# Designing a minibinder for a Sphingomonadaceae protein

How can one small protein satisfy both oily and polar chemistry? At this site, strands and loops offer isoleucine, proline, valine and bare glycine backbone, while close by lie glutamine, serine and charged side chains. A binder has to cover nonpolar surface without stranding groups that need water or a hydrogen-bond partner.

The target is a Rho termination factor N-terminal domain-containing protein from Sphingomonadaceae, possibly just one domain of it. Nothing here has been made or assayed, so all structures and binding effects are predictions.

Target sequence: MKIVNLIGPAVIAGAVRYPVEGALTVSDVEAEQLKESGRLDGDPENLPDDEEEDDGLEALKADDLKSLAQDEGITLGTANTKPAMVAAIRAARAA

The starting binder is an 85-residue helical miniprotein: SNSAEEEAELKRKLKKIGDKIAALAGDPQLKKNFEEDAKELSVATFAAYVDAQLEFERDKISEKDYKKLSKAVKKLRAEVAEAEN

The predicted pose of the binder on its target:
């Protein structure tokens, strides 16, 4: 499930929905279809209690994270575990 | 008469109104959206969507054009309701 905001009227689950309704919860498929048709205001977001941000870092192996950090000029310091390296890269990107 | 042909004709008329809305609003993505919607939606849902989109774009459309389009949409929605009976 994703949270979306409409830029204009759209048909969702067989009903016309409007931007004035505010944020809407839709399926992942519905969110992608709305995005492809240009009906979203911004990108779909995960639910508030779903804090998984998929930047792909956690799917990478430790060697790949080290290579990524070198390419971006990020110093890992004492970070030698995947969670520590992921956190260091995310912190540097947020700056 | 054949209800599938009546629905197709009503969808063509609704799509023409949608194309006019898109042109007046200066939104070519909206024209593309109407084309896809005509294929995928029931005629009743498509009519409701065209009506909703006309109201959303009202600020970009002259009062004269809005009145013409609103009247045309209302007529077609009445025809859609009649075709379902």
């Amino acid at each position: 499930m994703k949270i979306v905001n409409l830029i204009g009227p759209a048909v969702i689950a067989g009903a016309v929905r409007y931007p004035v309704e505010g944020a809407l919860t839709v399926s992942d498929v519905e969110a992608e279809q709305l995005k492809e048709s240009g009906r979203l205001d911004g990108d779909p977001e995960n639910l508030p209690d779903d804090e998984e941000e998929d930047d792909g870092l956690e799917a990478l192996k430790a060697d790949d994270l080290k290579s990524l950090a070198q390419d971006e000029g990020i110093t890992l310091g004492t970070a030698n575990t995947k969670p520590a390296m992921v956190a260091a890269i995310r912190a540097a990107r947020a700056a | 008469s054949n209800s599938a042909e009546e629905e197709a004709e009503l969808k063509r008329k609704l799509k023409k109104i949608g194309d006019k809305i898109a042109a007046l609003a200066g939104d070519p993505q909206l024209k593309k959206n109407f084309e896809e919607d005509a294929k995928e939606l029931s005629v009743a849902t498509f009519a409701a969507y065209v009506d909703a989109q006309l109201e959303f774009e009202r600020d970009k459309i002259s009062e004269k054009d809005y009145k013409k389009l609103s009247k045309a949409v209302k007529k077609l929605r009445a025809e859609v309701a009649e075709a379902e009976n």

Every substitution is in the binder. Each mutant is built from, and compared with, the best design so far, called the parent sequence.

## Binder helices 2 and 3

What happens with D37L and F56Q together? Predicted affinity falls, and the mutant has no reliable bound pose. In the parent sequence, Asp37 forms a salt bridge with target Arg39, and Phe56 covers target Ile7, Gly8 and Pro9. Leucine cannot pair with a charge and glutamine offers less nonpolar surface, so either could be responsible.

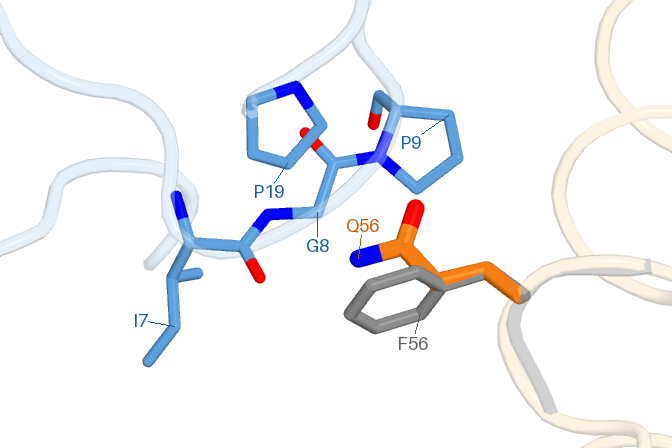
F56Q, laid onto the parent's pose near target Ile7, Gly8, Pro9 and Pro19, with the old side chain gray, the new one orange and target residues blue. The close-ups each come from a single predicted structure, whose polar contacts are dashed; some don't hold up in repeat predictions, and the text doesn't count them.

How does A52K fare alongside Q53T? The modelled interface deteriorates, and its geometry becomes uncertain. Binder Ala52 normally rests against target Pro9 and Tyr18, with neighboring Gln53 also on that proline. A long, charged lysine may fit poorly between the rings, while the shorter threonine may not reach them.

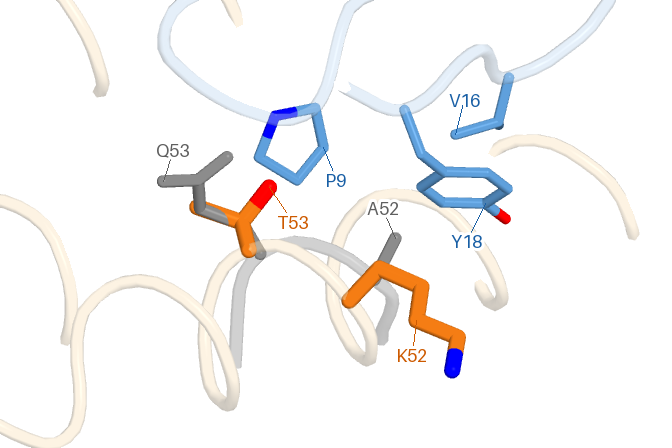
A52K and Q53T beside target Pro9, Val16 and Tyr18.

Do Q29V and N33D make a difference? Predicted affinity hardly moves, and the parent sequence stays. Val29 leans on target Ser37 as Gln29 does. Asp33 only grazes target Ser37 and Arg39, losing Asn33's hydrogen bond to the serine backbone. New contacts may compensate: binder Tyr49 reaches target Val16, and binder Gln53 hydrogen-bonds to the backbone of target Pro9.

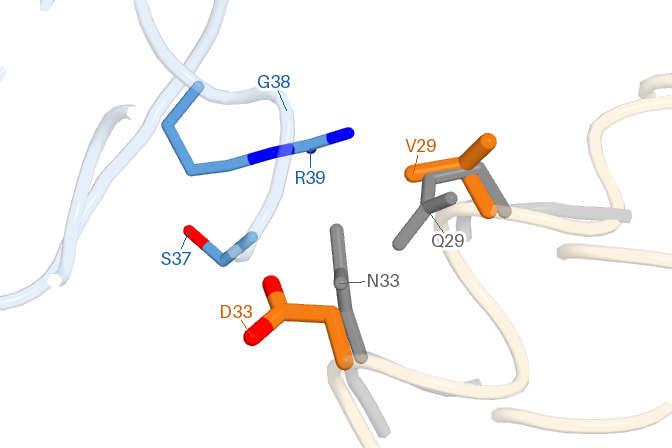
Q29V and N33D near target Ser37, Gly38 and Arg39.

## The patch around target Pro9 and Tyr18

What about A48E with A52F? Predicted affinity decreases, with no dependable placement of the binder. Both alanines lie in helix 3, where Ala48 just brushes target Val16. Glutamate would bring a charge to that nonpolar side chain, and phenylalanine may crowd the spot where Ala52 meets target Pro9 and Tyr18.

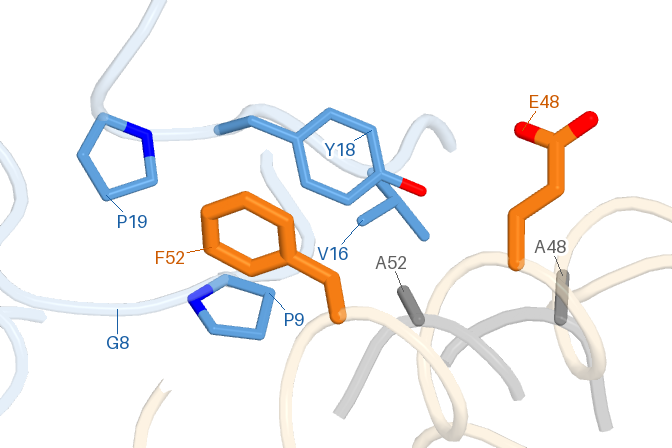
A48E and A52F with target Pro9, Val16, Tyr18 and Pro19.

What follows from combining Y49W and A52D? The modelled interface deteriorates, leaving no trustworthy pose. The parent's Tyr49 lies across target Pro9, Ala10 and Val11. Tryptophan needs more room there, and aspartate at 52 would press a charge against the target's rings. The two effects cannot be separated.

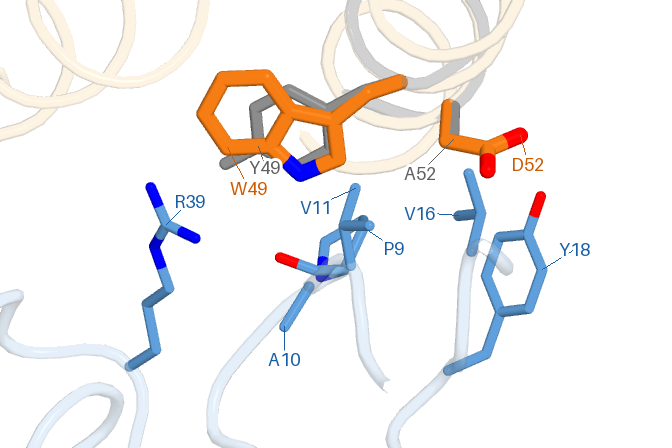
Y49W and A52D, laid onto the parent's pose near target Pro9, Ala10, Val11 and Tyr18.

How does the pair Q29D and A52L behave? Predicted affinity falls, and the binder's position is unresolved. Aspartate shortens the side chain that touches target Ser37. Leucine keeps position 52 nonpolar but is much bulkier than alanine, suggesting that size may matter beside target Pro9 and Tyr18.

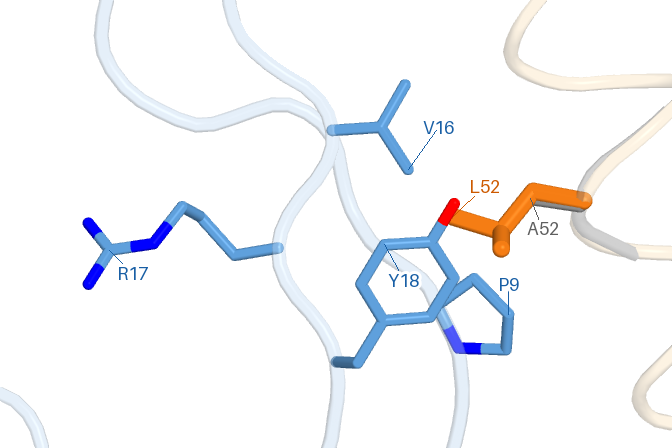
A52L, laid onto the parent's pose near target Pro9, Val16 and Tyr18.

And Y49K with A52G? Predicted affinity decreases, again without a credible pose. Lysine removes the ring over target Pro9, Ala10 and Val11, while glycine removes a packing methyl group and tends to loosen helices. Every replacement for binder Ala52 has fared poorly, hinting at a close fit, although each comes with a second substitution.

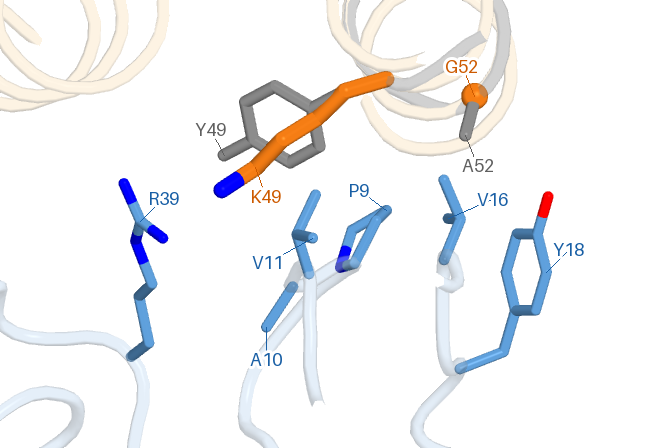
Y49K and A52G, laid onto the parent's pose near target Pro9, Ala10, Val11 and Tyr18.

## Target Val11 and the helical rim

What does Q29L do alone? Predicted affinity is essentially unchanged, so the substitution is not kept. Leucine touches target Ser37 just as glutamine and valine do. In this parent sequence, the contact apparently does not require an amide.

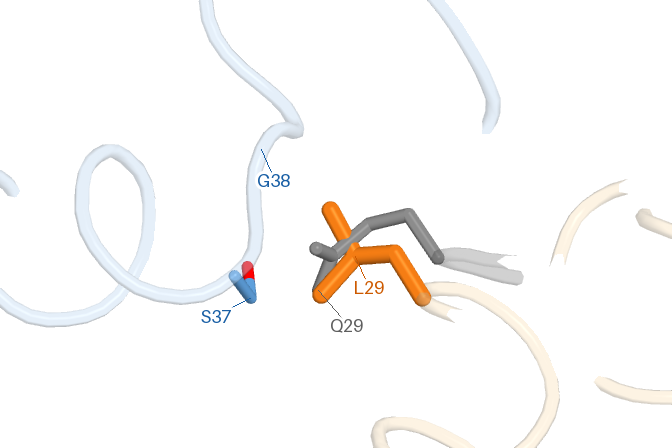
Q29L next to target Ser37 and Gly38.

What is the effect of L41Q with Y49E? The modelled interface improves, and this mutant becomes the parent sequence. Gln41, in a binder loop, keeps leucine's contact with target Val11. Glu49 also touches that valine but gives up target Pro9 and Ala10. Meanwhile, binder Thr45 gains packing and a backbone hydrogen bond at target Gly14. That gain may outweigh the lost ring, but neither substitution can be credited alone.

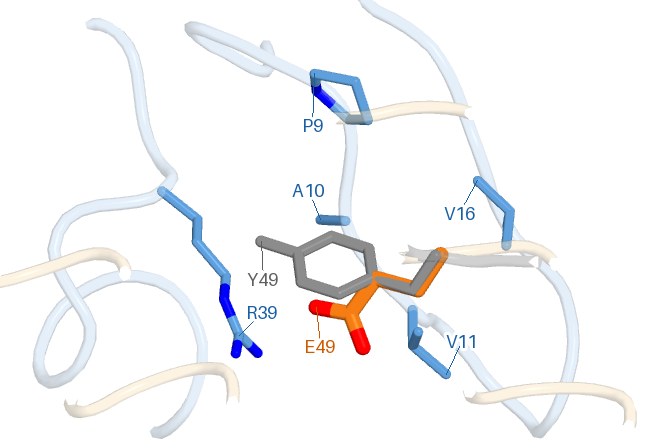
Y49E among target Pro9, Ala10, Val11 and Val16.

What comes of E36Y together with E49Y? Predicted affinity rises, and both are carried forward. Tyr49 recovers target Pro9 and Ala10 while keeping Val11. In helix 2, binder Glu36 has no lasting contact, whereas Tyr36 lies against target Gln33. Both rings plausibly help by covering more surface. The new parent sequence differs from the start only by L41Q and E36Y.

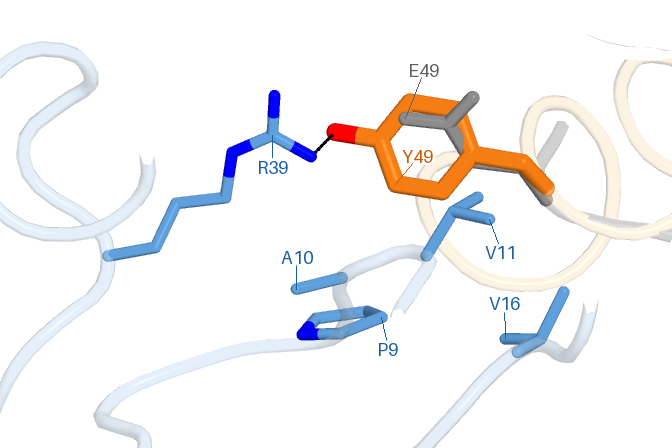
E49Y among target Pro9, Ala10, Val11 and Val16.

How do Y36N and Q53F compare with this parent? Predicted affinity falls sharply. Binder Asn36 loses the tyrosine's contact with target Gln33, while Phe53 touches target Pro9 as glutamine does. The lost packing is the visible change, though a poorly suited ring at 53 could contribute.

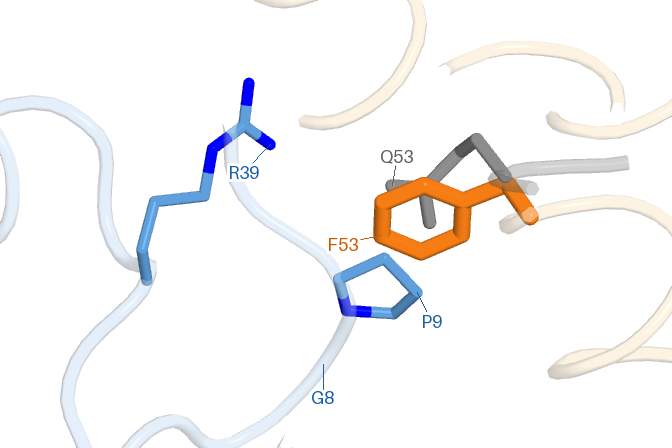
Q53F near target Gly8, Pro9 and Arg39.

What do Q53R and F56L bring? The modelled interface deteriorates severely, and no convincing pose emerges. Arginine puts a charge where binder Gln53 meets target Pro9. Leucine stays nonpolar but lacks the flat face that Phe56 lays over target Ile7, Gly8 and Pro9, a shape this loop may prefer.

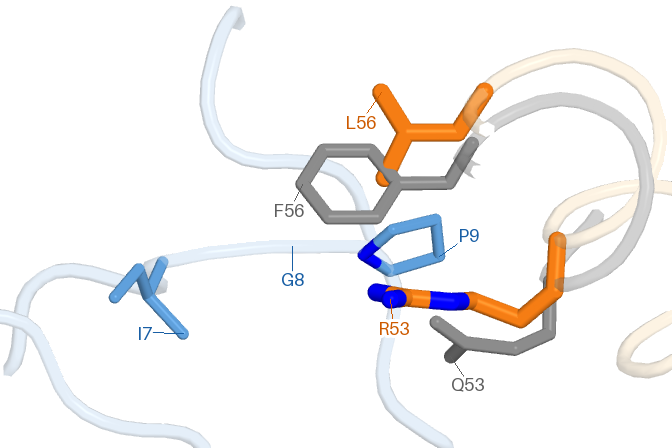
Q53R and F56L beside target Ile7, Gly8 and Pro9.

What if Y36N is paired with Y49W? There is a large decrease in predicted affinity, and the bound arrangement is uncertain. The binder gives up the tyrosine on target Gln33 and enlarges the ring over target Pro9, Ala10 and Val11. Both substitutions have appeared in other weaker mutants, so the blame cannot be divided.

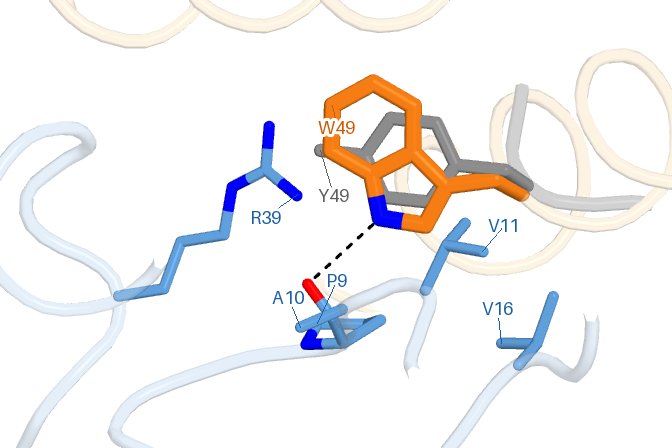
Y49W near target Pro9, Ala10, Val11 and Val16.

## The polar edge at target Ser37 and Arg39

How does N33D fare when joined by K20R? Predicted affinity decreases. Binder position 20, in helix 1, makes no stable target contact with either side chain. Asp33 trades asparagine's hydrogen bond to the backbone of target Ser37 for another bond to that serine and a salt bridge with target Arg39. Binder Gln53 also bonds to the backbone of target Pro9. These seemingly favorable contacts do not explain the decline.

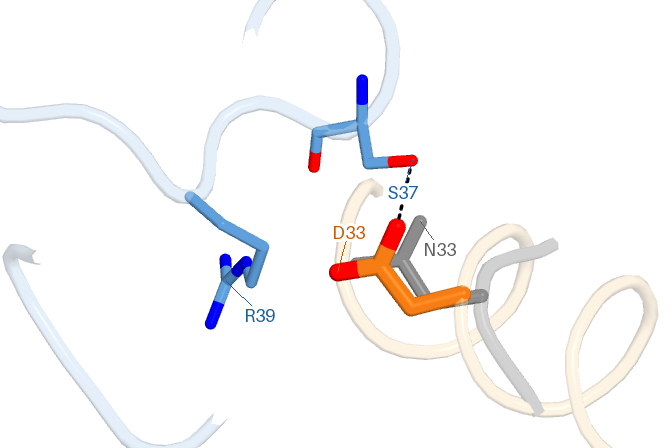
N33D beside target Ser37 and Arg39.

What results from D37V and Q41I? The modelled interface deteriorates. Both new side chains touch target Val11, but Val37 cannot keep aspartate's salt bridge to target Arg39. Binder Asp27 and Leu30 engage that arginine instead, and binder Tyr49 reaches target Val16. However, binder Thr45 loses its hold on target Val11, and the backbone hydrogen bonds from binder Thr45 to target Gly14 and binder Asn33 to target Ser37 disappear. The added nonpolar contact seems not to repay these losses.

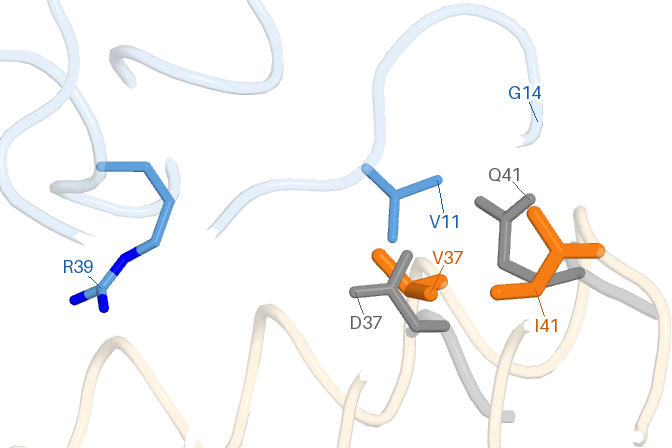
D37V and Q41I near target Val11, Gly14 and Arg39.

And the combination of N33V and Q53N? Predicted affinity falls. Val33 sits against target Ser37 and Arg39 but has no side-chain group for hydrogen bonding, while Asn53 still touches target Pro9. Binder Asp27 pairs with target Arg39, binder Asp37 meets target Val11, and binder Tyr49 bonds to the backbone of target Pro9. These gains may be outweighed by the missing bond at 33 and by binder Thr45 no longer resting on target Gly14.

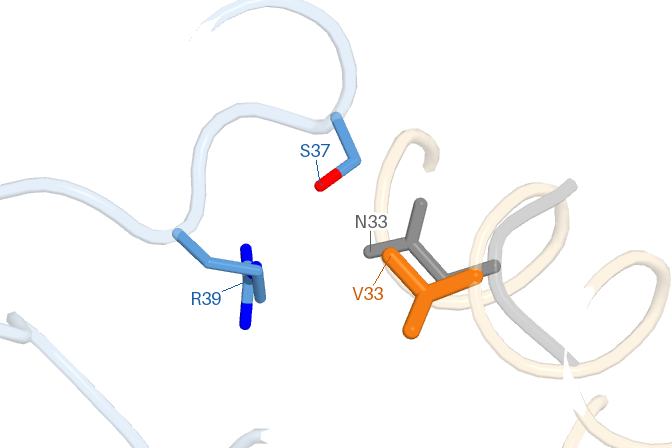
N33V beside target Ser37 and Arg39.

What does N33Q do by itself? Predicted affinity increases, giving a new parent sequence. One methylene longer than asparagine, binder Gln33 hydrogen-bonds to both the target's own Gln33 and its Ser37, and packs against target Ser37 and Arg39. The extra reach probably suits this polar edge. Binder Gln29 also gains a hydrogen bond to the backbone of target Glu36, while binder Asp27 and Leu30 engage target Arg39. This time, the gain belongs to a single substitution.

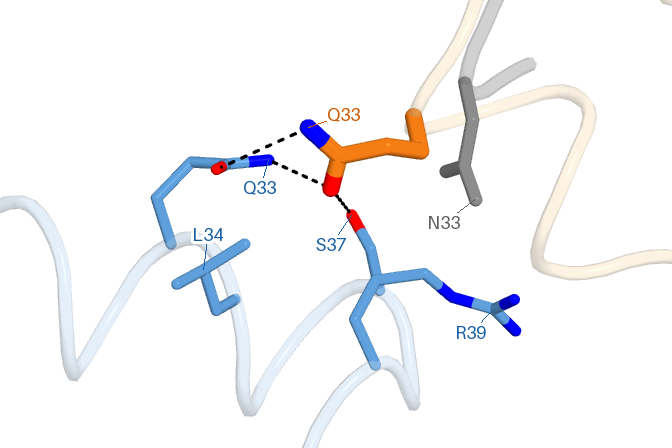
N33Q among target Gln33, Leu34, Ser37 and Arg39.

## The target's Ile7 loop and Gln33 helix

What happens when F56W accompanies K68R? The modelled interface improves, and both substitutions join the parent sequence. Trp56 keeps phenylalanine's contacts with target Ile7, Gly8 and Pro9, extends to target Pro19, and hydrogen-bonds to the Ile7 backbone, as its ring NH allows. Position 68, in binder helix 4, has no persistent target contact before or after. Tryptophan is therefore the likelier cause, though it is not tested alone.

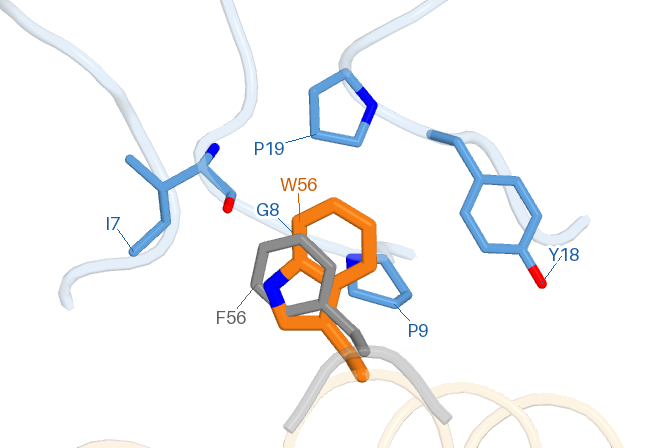
F56W near target Ile7, Gly8, Pro9 and Pro19.

How does the binder respond to Q33L and Y36T? Predicted affinity falls steeply. Leu33 still touches target Ser37 and Arg39 but forfeits the hydrogen bonds to target Gln33 and Ser37. Thr36 loses the tyrosine's contact with target Gln33, and binder Gln29 no longer bonds to target Glu36. Packing at 33 appears unable to make up for these combined losses.

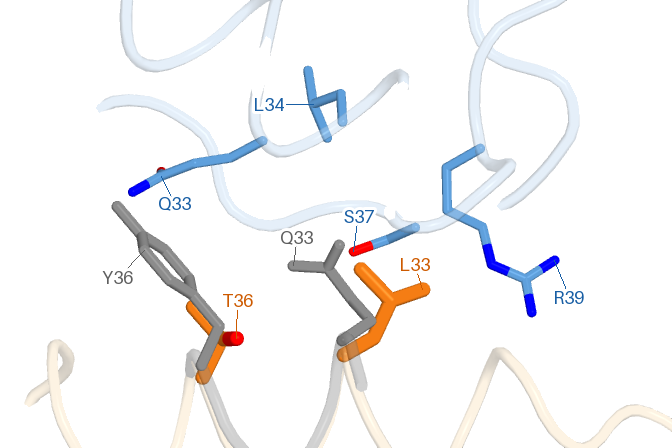
Q33L and Y36T near target Gln33, Leu34, Ser37 and Arg39.

## What this target wants

The best design carries N33Q, E36Y, L41Q, F56W and K68R. Its predicted affinity is far above that of the start, and its interface is modelled with confidence.

Final sequence: SNSAEEEAELKRKLKKIGDKIAALAGDPQLKKQFEYDAKEQSVATFAAYVDAQLEWERDKISEKDYKRLSKAVKKLRAEVAEAEN

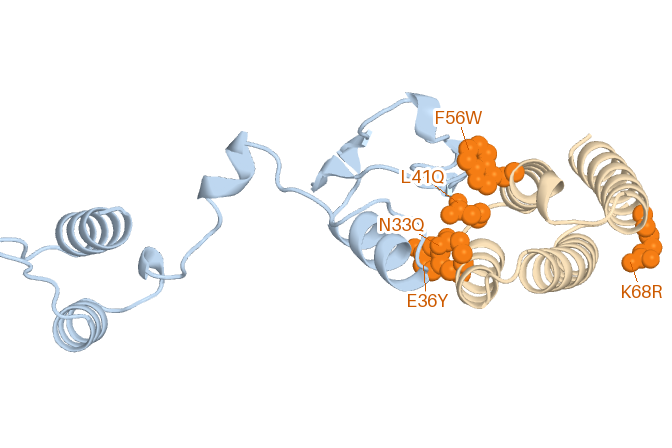
The whole final complex, with the target pale blue, the binder pale orange and side chains that differ from the start as orange spheres.

On the nonpolar patch, the predictions favor fitted aromatic rings from binder helix 3: tryptophan at 56 over the target's Ile7 loop and Pro19, and tyrosine at 49 across target Pro9, Ala10 and Val11, although glutamate at 49 is tolerated in one pairing. Between them, they favor a small alanine at 52 and glutamine at 53. Binder Gln41 and Thr45 cover target Val11, with the threonine also bonding to the backbone of target Gly14.

On the polar edge, the predictions favor a long, neutral hydrogen-bonding side chain at binder position 33 and tyrosine at 36, both meeting target Gln33. Position 29 appears more tolerant, at least before N33Q. Target Arg39 keeps an acidic partner, which in the final model is binder Asp27, while binder Asp37 rests on target Val11.

The predictions argue against replacing binder Ala52 or Gln53, losing the ring at 36 or 56, placing tryptophan at 49, or making 33 or 37 nonpolar. These cautions come from paired substitutions and are less certain than the case for N33Q. An extra contact, even a salt bridge, does not by itself ensure higher predicted affinity.